Mutating a minibinder against a Sinomicrobium NlpC/P60 protein

The target is an NlpC/P60 domain-containing protein from Sinomicrobium.

Target sequence: MKNRYILVSLVLFFICSCGSKKSTVNMITDPYVNAELGKNPKVDQIKVIRDMDIVIEEKEKKPDLISPGDRAYFAKVLGVKPSEITNQKLYAYIKEWQGVPYLYGGETKRGIDCSALMRDLYRKVYDVELPRTASEIMLNDDHVERFRSLKYLKEGDLVFFRSSNEKIMTHVGIYLKNMKFLSATESQGVQITSLKDPYWRNTYKLSGRIRPGEISMR

Starting binder: SLMELLLTEEVRKNPKKAKKLFKEIVKEMKKNGLTRSDFFKMGAKINPDGMFKFLDEYGDFFDEVWGV

Every structure and binding verdict here is a computed prediction, not a measurement.

1. P48Y in the binder is likely on par with the running best, our starting design. The proline has no steady partner, while tyrosine rests against target L139 and R162 and hydrogen-bonds to that arginine. The binder also shifts, and the new contacts bring no net gain, so proline stays.

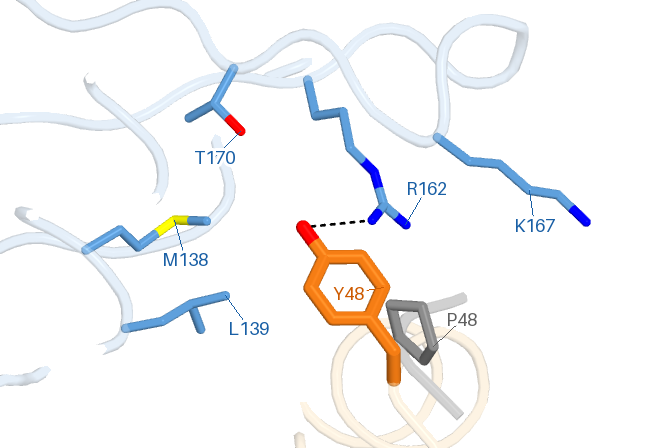
P48Y near target L139 and R162, with the old side chain gray, the new one orange and target residues blue. These views use one predicted model apiece and draw its polar contacts as dashes; the text counts only contacts that most of the models share.

2. Following F52A, the complex is predicted to be far less stable. The phenylalanine lies against target M138, R162 and K205, and with alanine the binder cannot be placed reliably. The ring is probably an anchor that a methyl group cannot replace, and we keep it.

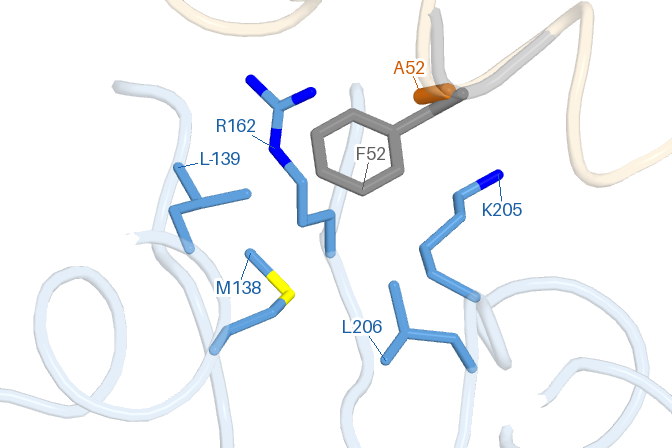
F52A laid onto the earlier pose, near target M138, R162 and K205.

3. In the K41E variant, the modelled interaction is preserved. Lysine touches target N140 and forms a salt bridge with D142, whereas glutamate sits near the like charge of target D141. Binder F52 gains contact with target I168 and M169, which may compensate. Lysine stays.

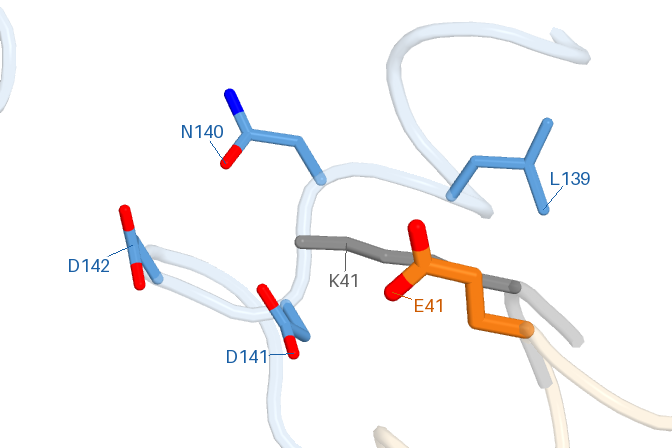
K41E beside target N140, D141 and D142.

4. D56Y, placed in the running best, shifts predicted binding unfavorably. Aspartate pairs with target R148 and K205, while the tyrosine variant has no dependable pose. Losing the negative charge between two basic residues is the likely cost, so aspartate remains.

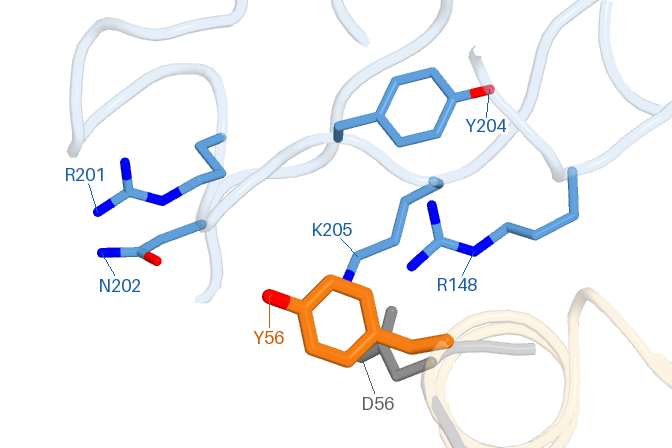
D56Y laid onto the earlier pose, near target R148 and K205.

5. For F40I, the computed verdict is strongly beneficial. Both side chains lie against target R146 and L206, but the binder repositions. Its S37 gains packing on target E145 and R146 and a hydrogen bond to the R146 backbone, while polar links to target D142, R148 and S149 go. The smaller, branched side chain may let the helix seat better. This becomes the running best.

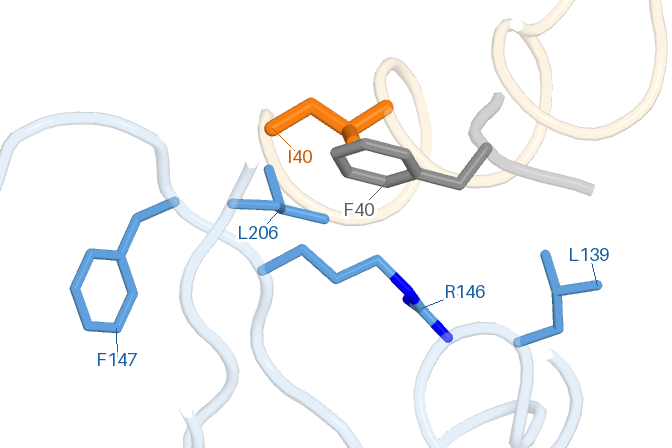
F40I with target R146, F147 and L206.

6. F62Y likely makes a far poorer binder than the running best. Phenylalanine has no lasting contact here, and tyrosine only grazes target R146, F147 and R148. The pose moves, and despite gains elsewhere, binder K45 leaves target L139 while binder P48 and F52 leave target I168. Those losses may explain the drop. We keep phenylalanine.

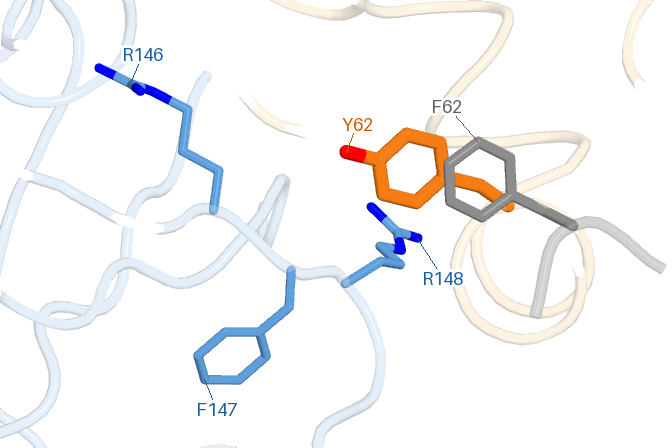
F62Y near target R146, F147 and R148.

7. Following K41F, the modelled complex is less stable. Lysine lies against the like-charged target R146, and phenylalanine removes that repulsion while touching target L139, D141 and R146. That sounds helpful, but the binder shifts and again loses target I168, perhaps outweighing the local gain. Lysine stays.

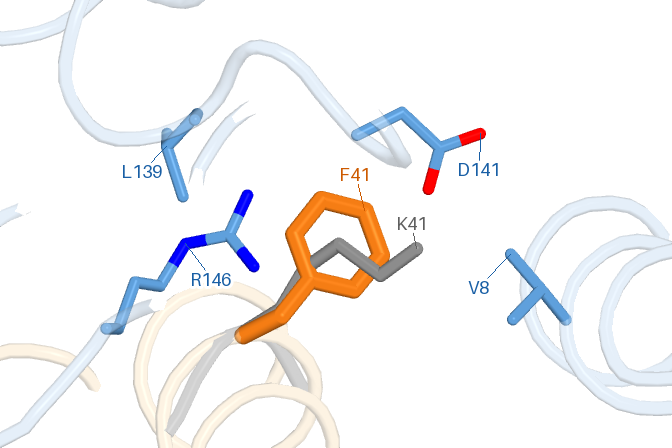
K41F near target L139, D141 and R146, with the old binder laid onto the new pose.

8. In the R36E variant, the predicted interaction is strengthened. Arginine's salt bridge to target E145 goes, but glutamate keeps contact with target F147 and hydrogen-bonds to the R148 backbone. As the pose adjusts, binder I40, F52 and F62 gain target F147, M138 and R148, respectively. Together these seem to outweigh lost packing on target L206 and I168, and we carry R36E forward.

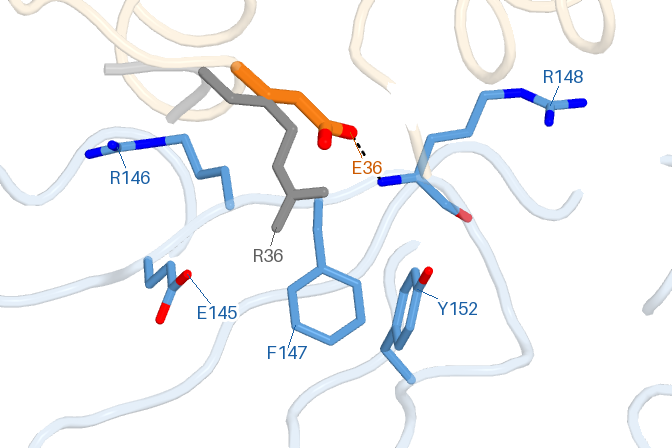
R36E with target E145, F147 and R148.

9. G67S, placed in the running best, shifts predicted binding favorably. Neither residue has a steady contact with the target, and neighbouring binder V68 loses its hold on target Y152. The contacts do not explain this gain. G67S joins F40I and R36E.

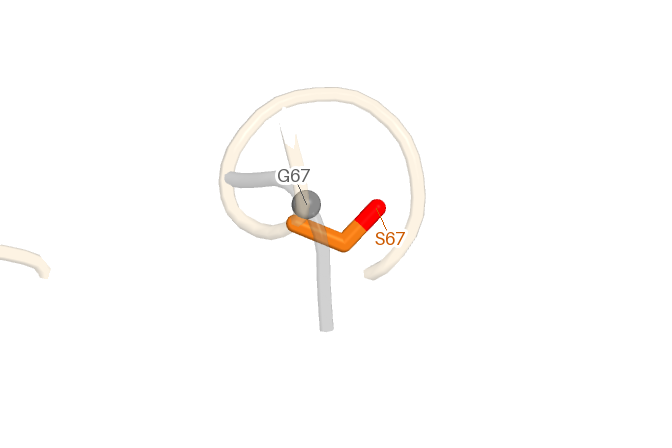
G67S with the old binder laid onto the new pose and no target residue close enough to draw.

10. For S37D, the computed verdict is strongly detrimental. Aspartate keeps serine's packing on target E145 and R146 and its bond to the R146 backbone, and forms salt bridges with target R146 and R211. However, binder K41 loses its bridge to target D141, and binder K45 leaves target L139. New charge pairs apparently cannot repay disruption further along the helix. Serine stays.

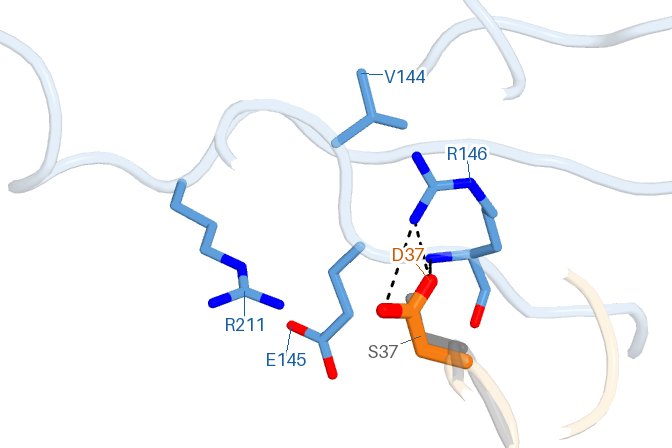
S37D with target E145, R146 and R211.

11. A44L likely makes a much poorer binder than the running best. Alanine just brushes target M138 and L139, while leucine presses on M138. Binder D56 gains a bridge to target R162, but binder S37, K41 and K45 lose links to target R146, D141 and L139. The extra bulk may wedge the helix away, so we keep alanine.

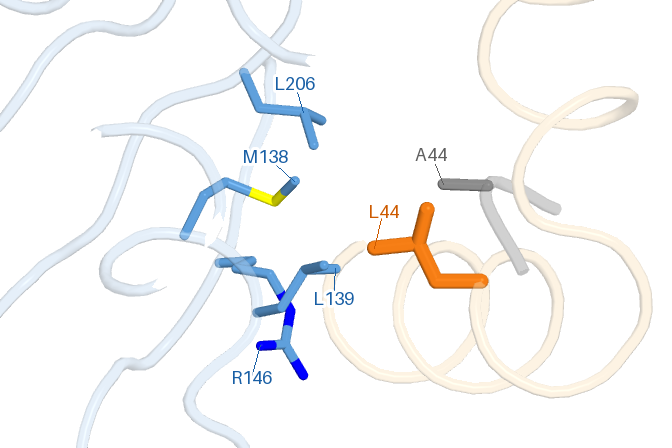
A44L beside target M138 and L139.

12. Following G43A, the complex is expected to be far less stable. Neither residue steadily touches the target, yet binder K45 and D56 lose packing on target L139 and K205. The added methyl may disturb the binder's own packing, though the contacts cannot establish that. Glycine remains.

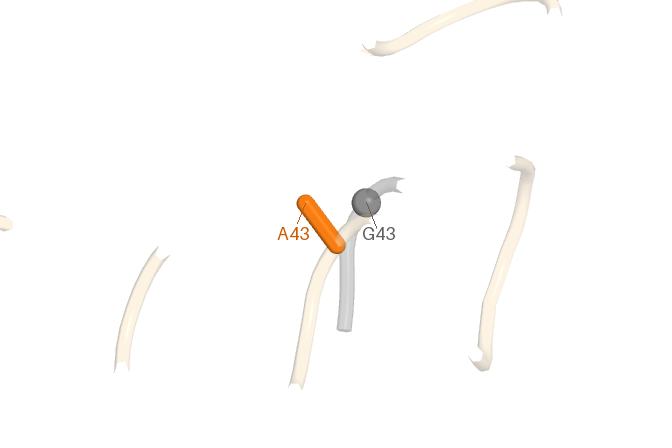
G43A, with no target residue close enough to draw.

13. In the F62Y variant, now made on the current running best, the modelled interaction is preserved. Either ring lies against target R148, and binder L55 and D63 add packing there without net benefit. Phenylalanine stays. The same mutation is very costly in round 6, so its effect appears to depend on the surrounding sequence and pose.

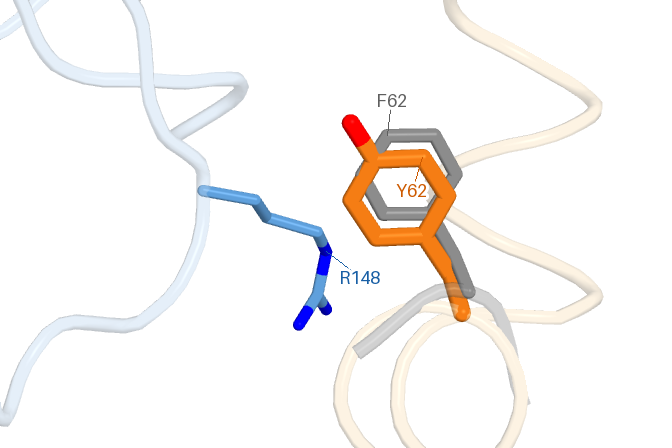
F62Y beside target R148.

14. P48E, placed in the running best, shifts predicted binding very unfavorably. Proline only skims target K167, while glutamate touches target L139 and pairs with R162. The binder moves: its K41 trades target D141 and R146 for D142, and its K45 leaves target L139. That rearrangement may cost more than the new bridge supplies. We keep proline.

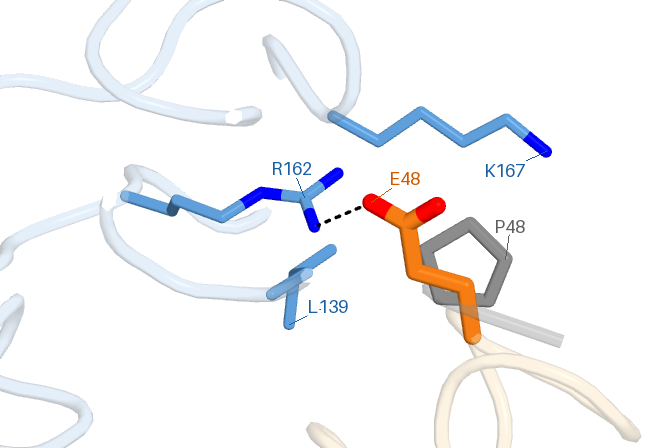
P48E with target L139, R162 and K167.

15. For D38R, the computed verdict is detrimental. Neither side chain holds a steady target contact. The pose shifts with this charge reversal, but the contacts offer no explanation for the loss. Aspartate stays.

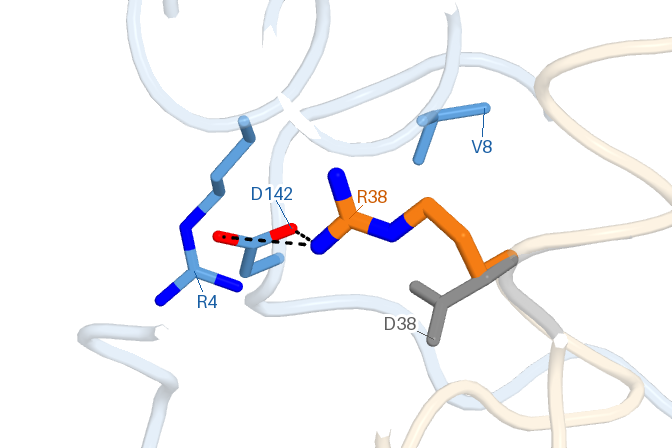
D38R near target R4, V8 and D142, with the old binder laid onto the new pose.

16. D56K likely makes a far poorer binder than the running best. Aspartate rests against target K205 in a salt bridge, whereas lysine hydrogen-bonds to the backbone of target N202 instead. Binder K45 also loses target L139. Together with D56Y, this suggests that the position needs its negative charge, which we retain.

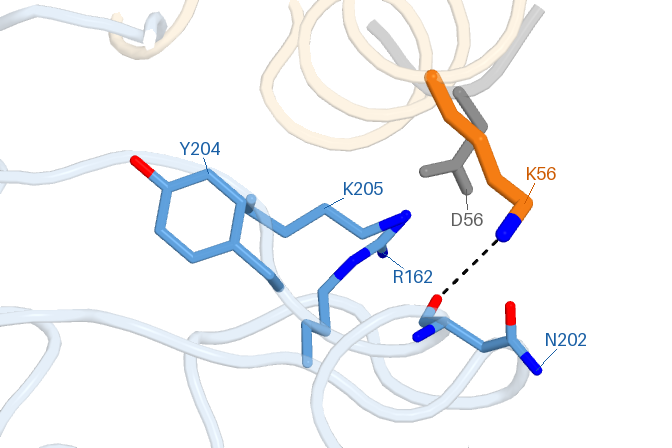
D56K with target N202 and K205.

17. Following E36K, the modelled complex is much less stable. Glutamate touches target F147 and bonds to the R148 backbone, while lysine scarcely reaches target R146 and F147. The pose shifts, binder I40 leaves F147, and binder D63 loses its bridge to R148. Like the original arginine, lysine cannot accept a hydrogen bond from the backbone, which may explain why both trail glutamate. Glutamate stays.

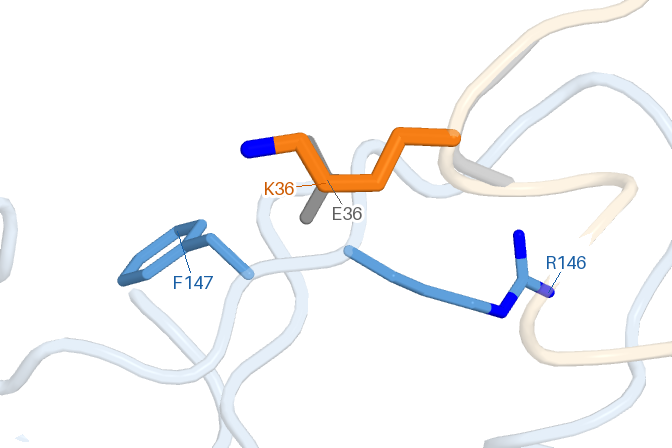
E36K near target R146 and F147, with the old binder laid onto the new pose.

18. In the D38E variant, the predicted interaction is preserved. Neither acid steadily contacts the target, and the extra length seems harmless when the charge is kept. The running best is unchanged.

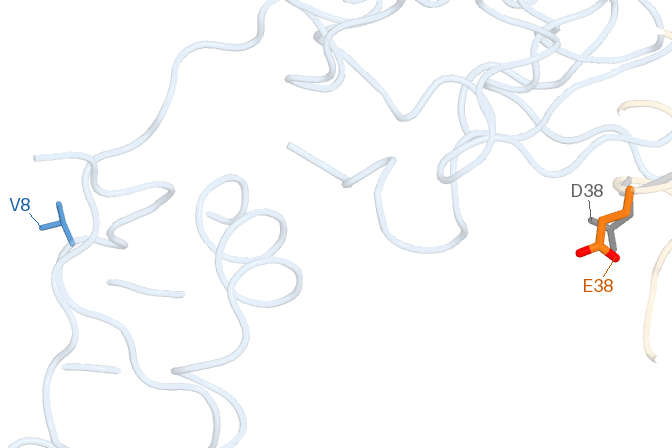
D38E near target V8.

The best design overall carries R36E/F40I/G67S. It is predicted to bind far better than the start, and its interface is modelled with confidence.

Final binder: SLMELLLTEEVRKNPKKAKKLFKEIVKEMKKNGLTESDFIKMGAKINPDGMFKFLDEYGDFFDEVWSV

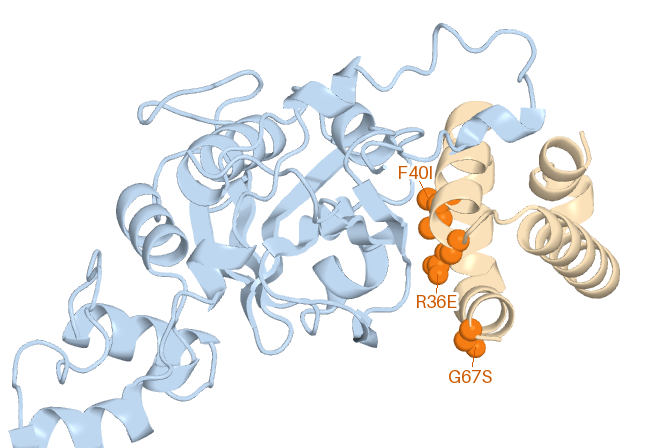
The final complex, with the target pale blue, the binder pale orange and the R36E/F40I/G67S side chains as orange spheres.

So what does this target want? Along the target stretch from E145 to R148, the predictions favor binder side chains that hydrogen-bond to its backbone, glutamate at 36 and serine at 37. Beside them, they prefer isoleucine to phenylalanine at 40, against target R146, F147 and L206.

On the binder's next helix, they favor a large hydrophobic ring at 52, among target M138, R162, M169, K205 and L206, and an acid at 56 facing target K205. Binder D49 and D63 also pair with target R162 and R148, although no mutation tests them.

The predictions argue against positive charge at binder positions 36, 38 and 56, added bulk at 43 and 44, phenylalanine at 41, and acids at 37 and 48. Many of the largest predicted losses coincide with binder K45 leaving target L139, so judge each new contact by what happens to the rest of the interface.